The target is a PDZ domain-containing protein from Deuterostomia.

Target sequence: MDSFKVVLEGPAPWGFRLQGGKDFNVPLSISRLTPGGKAAQAGVSVGDWVLSIDGENAGGLTHIEAQNKIRACGERLSLGLSRAQPPQSKPQKLH

Starting minibinder sequence: SEAMREKARRLVREVLEFLAKVEDEEDKRKFLRRVIKYMRVVMDPNSSEEERMDALMEANLLNNLAVEYYEKNGKLSIEEVEELFQ

In silico complex, binder last:
Amino acid sequence: MDSFKVVLEGPAPWGFRLQGGKDFNVPLSISRLTPGGKAAQAGVSVGDWVLSIDGENAGGLTHIEAQNKIRACGERLSLGLSRAQPPQSKPQKLH
Amino acid sequence: SEAMREKARRLVREVLEFLAKVEDEEDKRKFLRRVIKYMRVVMDPNSSEEERMDALMEANLLNNLAVEYYEKNGKLSIEEVEELFQ
């Protein structure tokens, strides 16, 4: 599992939807992307786990708290993401 | 699930408390219609748990954004609130 960071230039909309959060007892993740939107162009994928929002740990946030942090950004949104790697048929990791 | 139904009941209470502040009946009706659409998914015995969770999350976000919009603008516009979905 690799983590990576994307930076989206404002203003909103950012082109993604969130799913999950502490109040739902599932990890916060990207549930939808707007085709051709900012997140899609930056390489975000459906299913990416959201580890941080603007450098702050997102692991303990409720769904609404995460949405509020995203809306509070303005000109730039920084997301720390994690993506599961597909299984390899040989020990060739990642890529 | 019982957890999802409890979340739905809590959300409906919050929606009704918010709408008590909104004076325009057409704005209330539009907003409530949208919330009911989500709640039908939550209550449908044929919905998957993922579909129920997604409907609850979207309805909860809709209500949160509507409250903030109303506090800023003194009115409720479902159209404007829906444009704030990321």
């Amino acid at each position: 599992m690799d983590s990576f960071k994307v930076v989206l230039e404002g203003p909103a909309p950012w082109g993604f939807r969130l799913q999950g959060g502490k109040d739902f007892n599932v990890p916060l993740s990207i549930s939808r992307l707007t085709p051709g939107g900012k997140a899609a162009q930056a390489g975000v994928s459906v299913g990416d786990w959201v580890l941080s929002i603007d450098g702050e740990n997102a692991g303990g946030l409720t769904h609404i708290e995460a949405q509020n942090k995203i809306r509070a950004c303005g000109e730039r949104l920084s997301l720390g993401l994690s993506r599961a790697q597909p299984p390899q048929s040989k020990p060739q990791k990642l890529h | 699930s019982e957890a999802m139904r409890e979340k739905a009941r809590r959300l409906v209470r919050e929606v009704l408390e918010f709408l008590a502040k909104v004076e325009d009946e057409e704005d209330k009706r539009k907003f409530l219609r949208r919330v009911i659409k989500y709640m039908r998914v939550v209550m449908d015995p044929n919905s998957s748990e993922e579909e129920r969770m997604d409907a609850l999350m979207e309805a909860n976000l809709l209500n949160n954004l509507a409250v903030e919009y109303y506090e800023k603008n003194g009115k409720l516009s479902i159209e404007e609130v829906e444009e704030l979905f990321q």

All structures and effects on binding described here are computer predictions, not measurements.

## Trial 1: Position 50

What does p.Glu50Asp do? Glu50 lies in the binder's third helix, but the starting design has no reliable placement on the target, so its partners are unknown.

Result: Predicted affinity is about the same, and the parent sequence stays. Asp50 grazes target Gln19; shortening the side chain while keeping its charge seems to matter little.

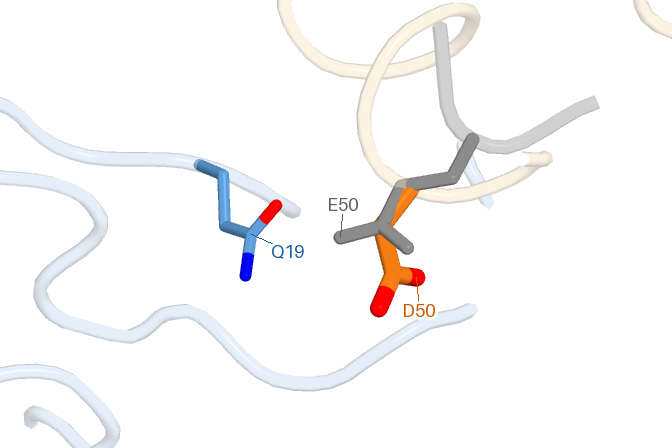
The p.Glu50Asp replacement near target Gln19, with the old side chain gray, the new one orange and target residues blue. Dashes in these pictures mark polar contacts in a single prediction; a bond that most other predictions lack is treated as absent in the text.

## Trial 2: Position 86

How does p.Gln86Tyr fare? It puts an aromatic ring on the binder's C-terminal loop residue, which has no assignable contacts.

Result: Predicted affinity falls, and the replacement is dropped. The binder's placement remains uncertain, so contacts offer no explanation.

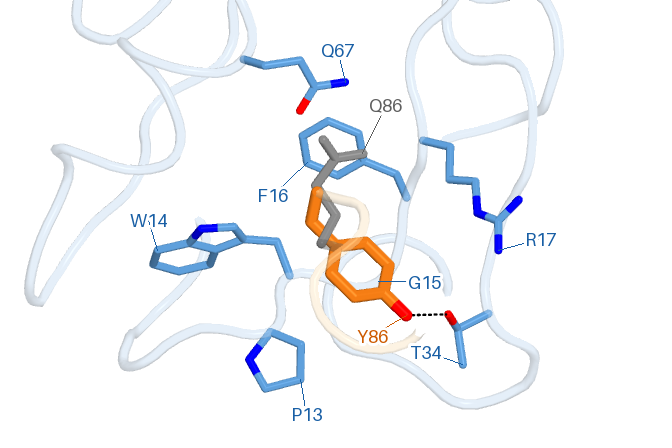
The p.Gln86Tyr replacement, with target Pro13 through Arg17, Thr34 and Gln67.

## Trial 3: Position 58

What follows from p.Glu58Lys, a charge reversal in the third helix? The partners of binder Glu58 are undetermined.

Result: The variant has lower predicted affinity and is set aside. It finds no dependable binding position, though lysine might be unwelcome near the target's arginines.

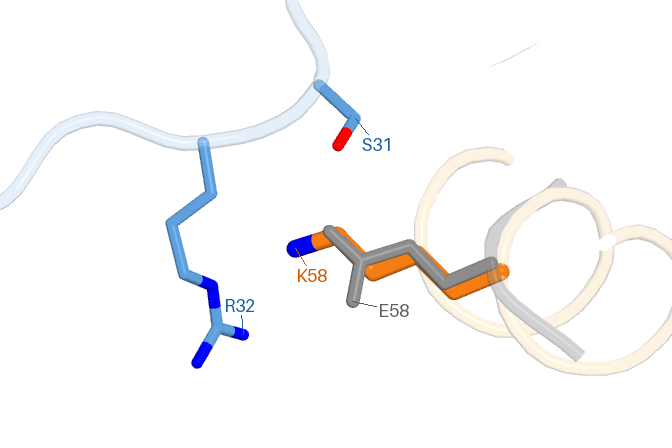
The p.Glu58Lys replacement with target Ser31 and Arg32, the old binder overlaid on the new pose.

## Trial 4: Position 7

And the opposite reversal, p.Lys7Glu? Binder Lys7, in the first helix, likewise has no established partner.

Result: Predicted affinity is lower, so Lys7 stays. The positive charge may be useful, but the docking is too uncertain to show how.

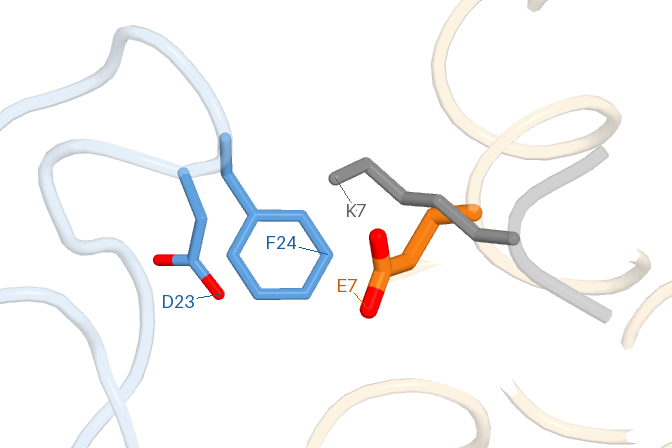
The p.Lys7Glu replacement, with target Asp23 and Phe24.

## Trial 5: Positions 50 and 61

What comes of p.Glu50Leu+p.Leu61Ile? One removes a charge and the other reshapes a hydrophobic side chain, both at third-helix positions with unknown contacts.

Result: Together they lower predicted affinity, and neither is kept. The complex is still poorly defined, and this trial cannot separate their effects.

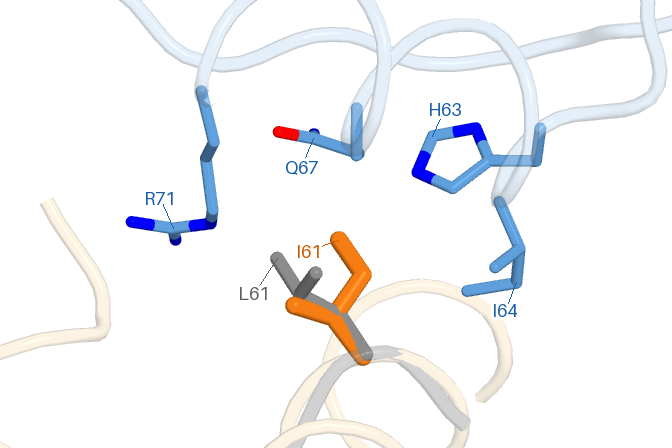
The p.Leu61Ile replacement, with target His63, Ile64, Gln67 and Arg71.

## Trial 6: Position 61

What about a polar side chain, with p.Leu61Gln? What binder Leu61 touches is still unresolved.

Result: Predicted affinity falls, and the parent sequence stands. Losing hydrophobic surface is a possible cause, with no trustworthy arrangement to confirm it.

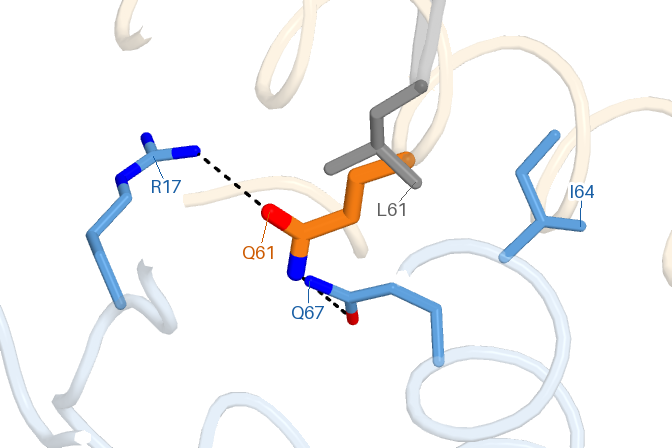
The p.Leu61Gln replacement, with target Arg17, Ile64 and Gln67.

## Trial 7: Position 68

Does p.Glu68Gln make a difference? It neutralizes a third-helix acid whose contacts cannot be assigned.

Result: Predicted affinity hardly moves, and Glu68 is retained. With the binder still unplaced, this says little about the charge's value.

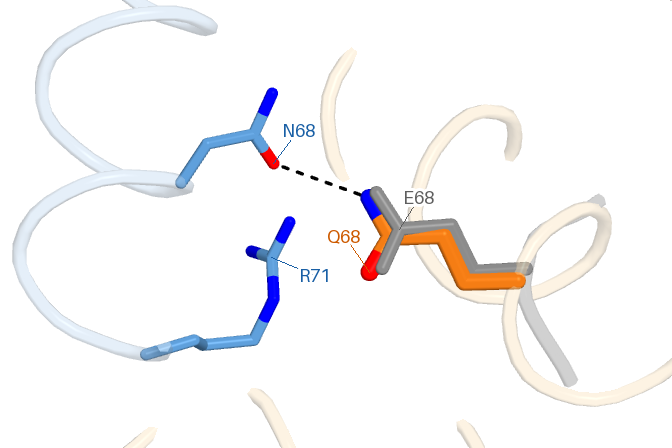
The p.Glu68Gln replacement, with target Asn68 and Arg71.

## Trial 8: Position 61

What does p.Leu61Ile do alone? Binder Leu61, still without known partners, gives way to an isomer that branches nearer the backbone.

Result: Predicted affinity is lower, so leucine stays. The placement is again unreliable. Since both isoleucine and glutamine do worse, leucine's shape or stronger helix preference may matter beyond hydrophobicity.

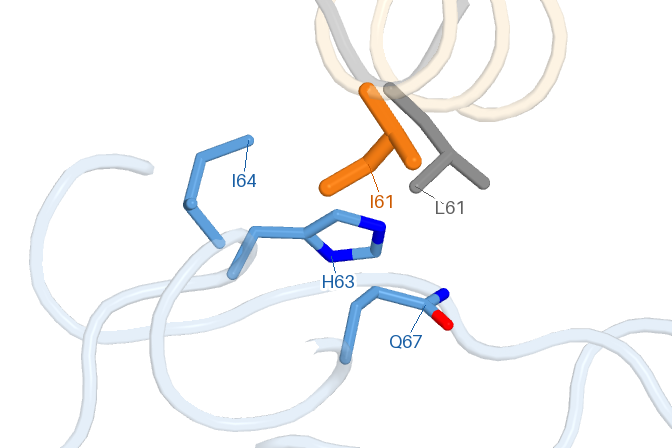
The p.Leu61Ile replacement, with target His63, Ile64 and Gln67.

## Trial 9: Position 57

How does p.Met57Gln fare? It exchanges a hydrophobic third-helix residue, with no defined contacts, for an amide of similar length.

Result: Predicted affinity rises sharply, and this becomes the parent sequence. The binder now has a defined position. Gln57 rests against target Gly20, Phe24 and His63, hydrogen bonding to the Gly20 backbone and to His63. An amide can satisfy polar groups that methionine cannot, which probably anchors the helix.

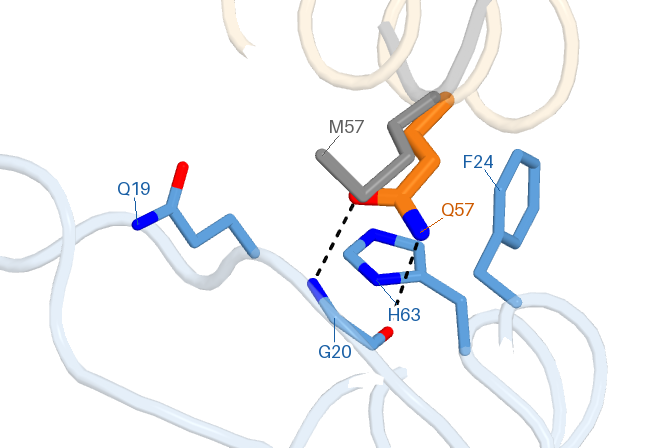
The p.Met57Gln replacement, with target Gln19, Gly20, Phe24 and His63.

## Trial 10: Position 54

What does a longer acid, p.Asp54Glu, bring? Binder Asp54, in the third helix, only brushes Gln19 and Ser31 on the target's strands.

Result: Predicted affinity falls, and the replacement is not adopted. Glu54 forms a salt bridge with target Arg32, but binder Glu50 loses its hydrogen bond to target Gln19. In this sequence, the trade may be unfavorable.

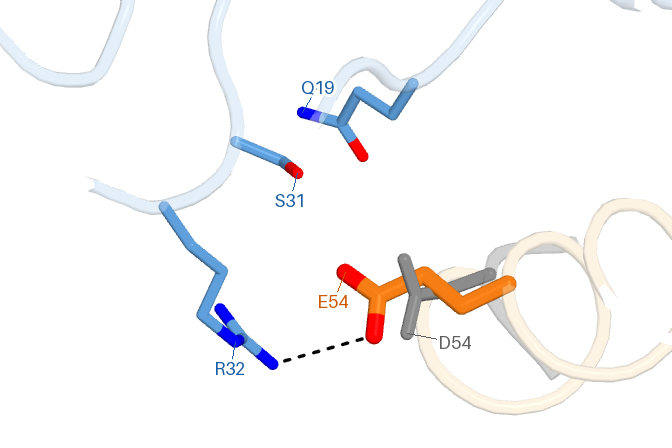
The p.Asp54Glu replacement, with target Gln19, Ser31 and Arg32.

## Trial 11: Position 64

What happens with p.Asn64His? Binder Asn64, further along the third helix, lies against Ile64 in a target helix.

Result: Predicted affinity is higher, and His64 joins the parent sequence. It keeps the Ile64 contact and adds a hydrogen bond to target Asn68. The ring probably suits this spot by offering both a flat face and polar nitrogens.

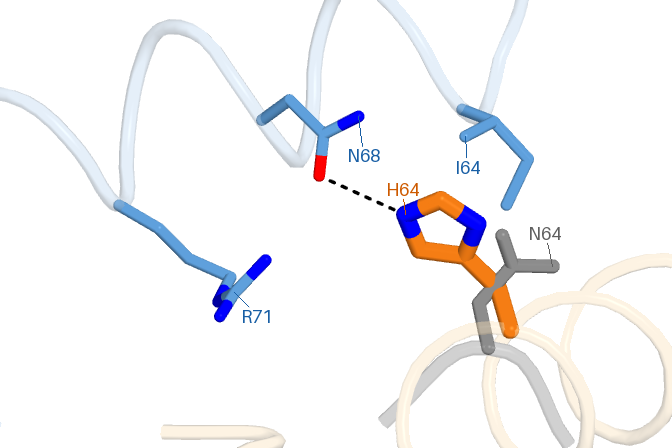
The p.Asn64His replacement, with target Ile64, Asn68 and Arg71.

## Trial 12: Position 60

What about a smaller side chain, with p.Asn60Ser? Binder Asn60, one helical turn earlier, also leans on target Ile64.

Result: Predicted affinity rises, and Ser60 is carried forward. Serine makes only glancing contact with target Ile64, so added contact does not explain the gain; relief of crowding might.

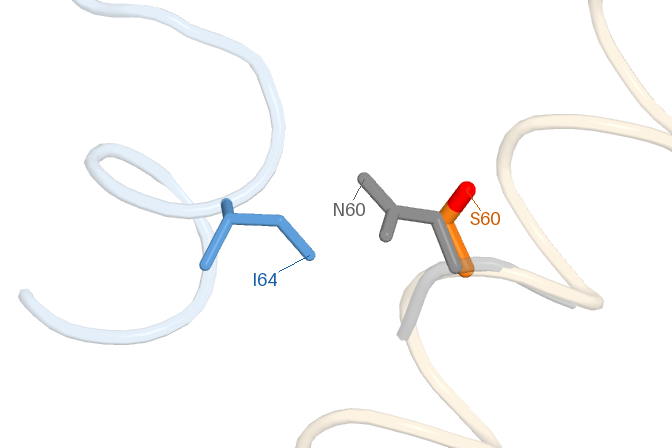
The p.Asn60Ser replacement, with target Ile64.

## Trial 13: Positions 54 and 78

What does p.Asp54Glu+p.Ile78Met do? In the current parent sequence, Asp54 already forms a salt bridge with target Arg32, while Ile78, in the fourth helix, has no persistent target contact.

Result: The pair has higher predicted affinity, and both are kept. Glu54 maintains the bridge and Met78 makes no lasting contact. Binder Glu50 loses its packing against target Gln19, and binder Gln57 its hydrogen bond to target His63. These contacts do not explain the gain. Glu54 alone lowered predicted affinity in an earlier parent sequence, so neither replacement can be credited individually.

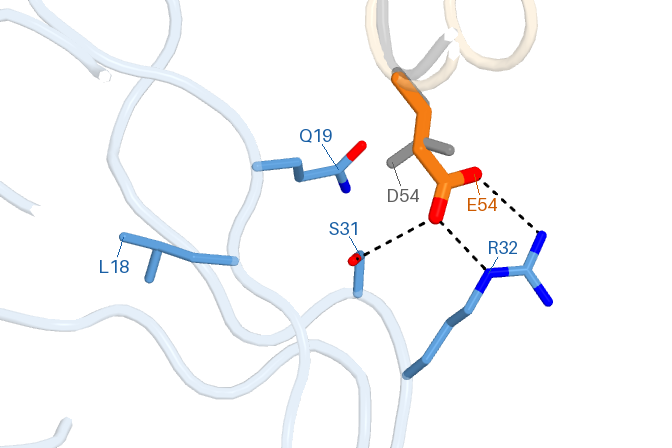
The p.Asp54Glu replacement, with target Leu18, Gln19, Ser31 and Arg32.

## Trial 14: Position 81

How does p.Val81Arg fare? It puts a long, charged side chain in the fourth helix, where Val81 makes no consistent contact with the target.

Result: Predicted affinity falls steeply, and Val81 stays. Arg81 finds no regular partner either, while binder Phe85 loses both its backbone hydrogen bond and its packing with target Arg17. Arginine may disturb the helix that positions Phe85.

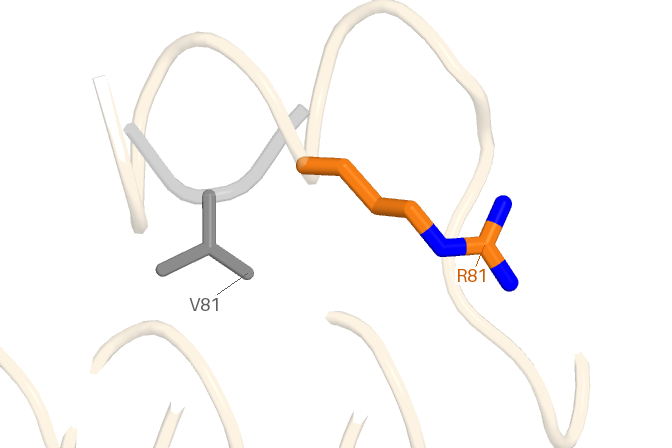
The p.Val81Arg replacement, with the old binder overlaid on the new pose and no target residue near enough to draw.

## Trial 15: Position 68

What follows from p.Glu68Phe? Binder Glu68 now forms a salt bridge with Arg71 in a target helix.

Result: Predicted affinity is lower, so the replacement is discarded. Phe68 only skims target Arg71, apparently a poor substitute for the charge pair. Glutamine was neutral here, but before the binder had a defined position.

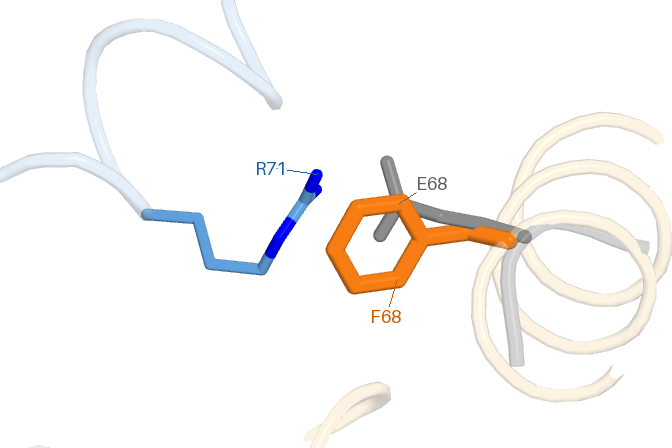
The p.Glu68Phe replacement, with target Arg71.

## Trial 16: Position 57

What does p.Gln57Tyr do? Binder Gln57 nestles among target Gln19, Gly20, Phe24 and His63, hydrogen bonding to the Gly20 backbone.

Result: Predicted affinity falls, and Gln57 remains. Tyr57 keeps the same partners and hydrogen bond, and binder Lys7 gains packing and a salt bridge with target Asp23. However, binder Met53 loses contact with target Gln19 and Val26, as does binder Phe85's packing with target Arg17. The bulkier ring probably shifts the surrounding interface.

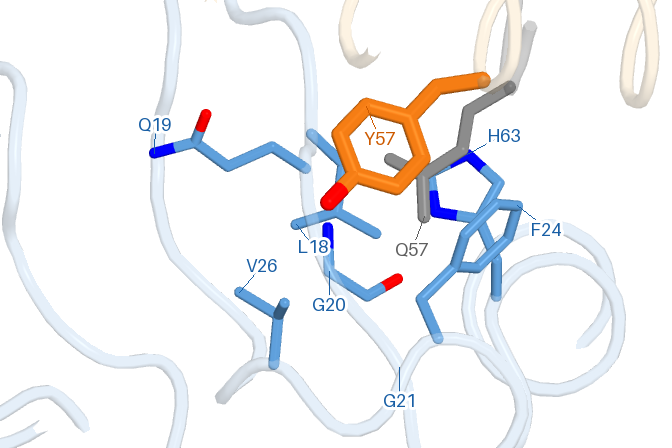
The p.Gln57Tyr replacement, with target Leu18 through Gly21, Phe24, Val26 and His63.

## Trial 17: Position 54

What comes of p.Glu54Gln? It removes the charge that binder Glu54 uses in its salt bridge with target Arg32.

Result: Predicted affinity is essentially unchanged, and the parent sequence is retained. Gln54 instead lies against target Gln19 and hydrogen bonds to it, which may compensate for the lost bridge.

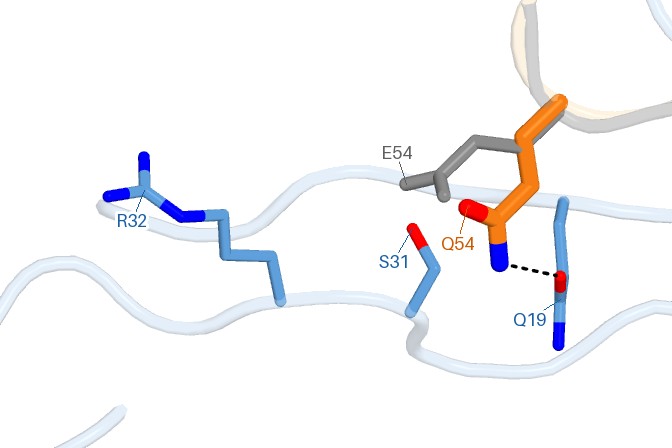
The p.Glu54Gln replacement, with target Gln19, Ser31 and Arg32.

## What this target wants

The best design comes from trial 13 and carries p.Asp54Glu+p.Met57Gln+p.Asn60Ser+p.Asn64His+p.Ile78Met. Its predicted affinity is far higher than the starting design's, and its interface is confidently modelled.

Final sequence: SEAMREKARRLVREVLEFLAKVEDEEDKRKFLRRVIKYMRVVMDPNSSEEERMEALQEASLLNHLAVEYYEKNGKLSMEEVEELFQ

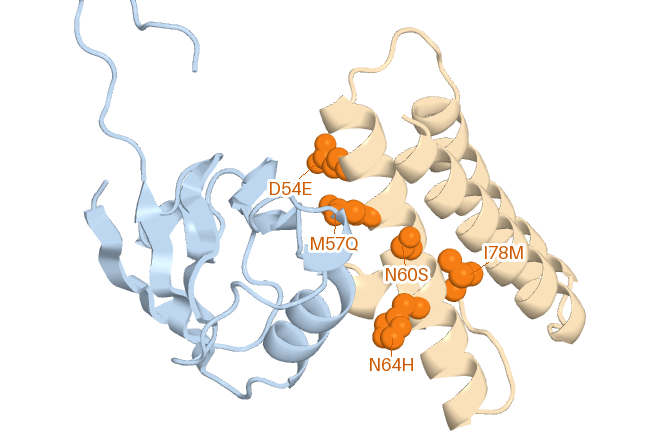
The whole final complex, with the target pale blue, the binder pale orange and side chains that differ from the start as orange spheres.

The predictions favor an interface carried by the binder's third helix and centered on glutamine at 57, which reaches the target's Gly20 backbone and does better than methionine or tyrosine. Beside it, hydrophobic Met53 and Leu56 cover target Phe24. Facing the target's helix, they favor a small serine at 60, leucine at 61 against target Ile64 and Gln67, and histidine at 64 to reach target Asn68.

Binder acids meet the target's arginines: Glu54 with Arg32, Glu58 with Arg17, and Glu68 with Arg71, which binder Leu65 also touches. Position 54 accepts glutamine about equally well. Binder Glu50 hydrogen bonds to target Gln19, Lys7 to the target Asp23 backbone, and Phe85, through its own backbone, to target Arg17.

The predictions disfavor tyrosine at 57, phenylalanine at 68 and especially arginine at 81, even though that position lacks steady target contact. More tentatively, since they were tried before the binder had a defined position, they also disfavor charge reversals at 7 and 58, isoleucine or glutamine at 61, and tyrosine at 86.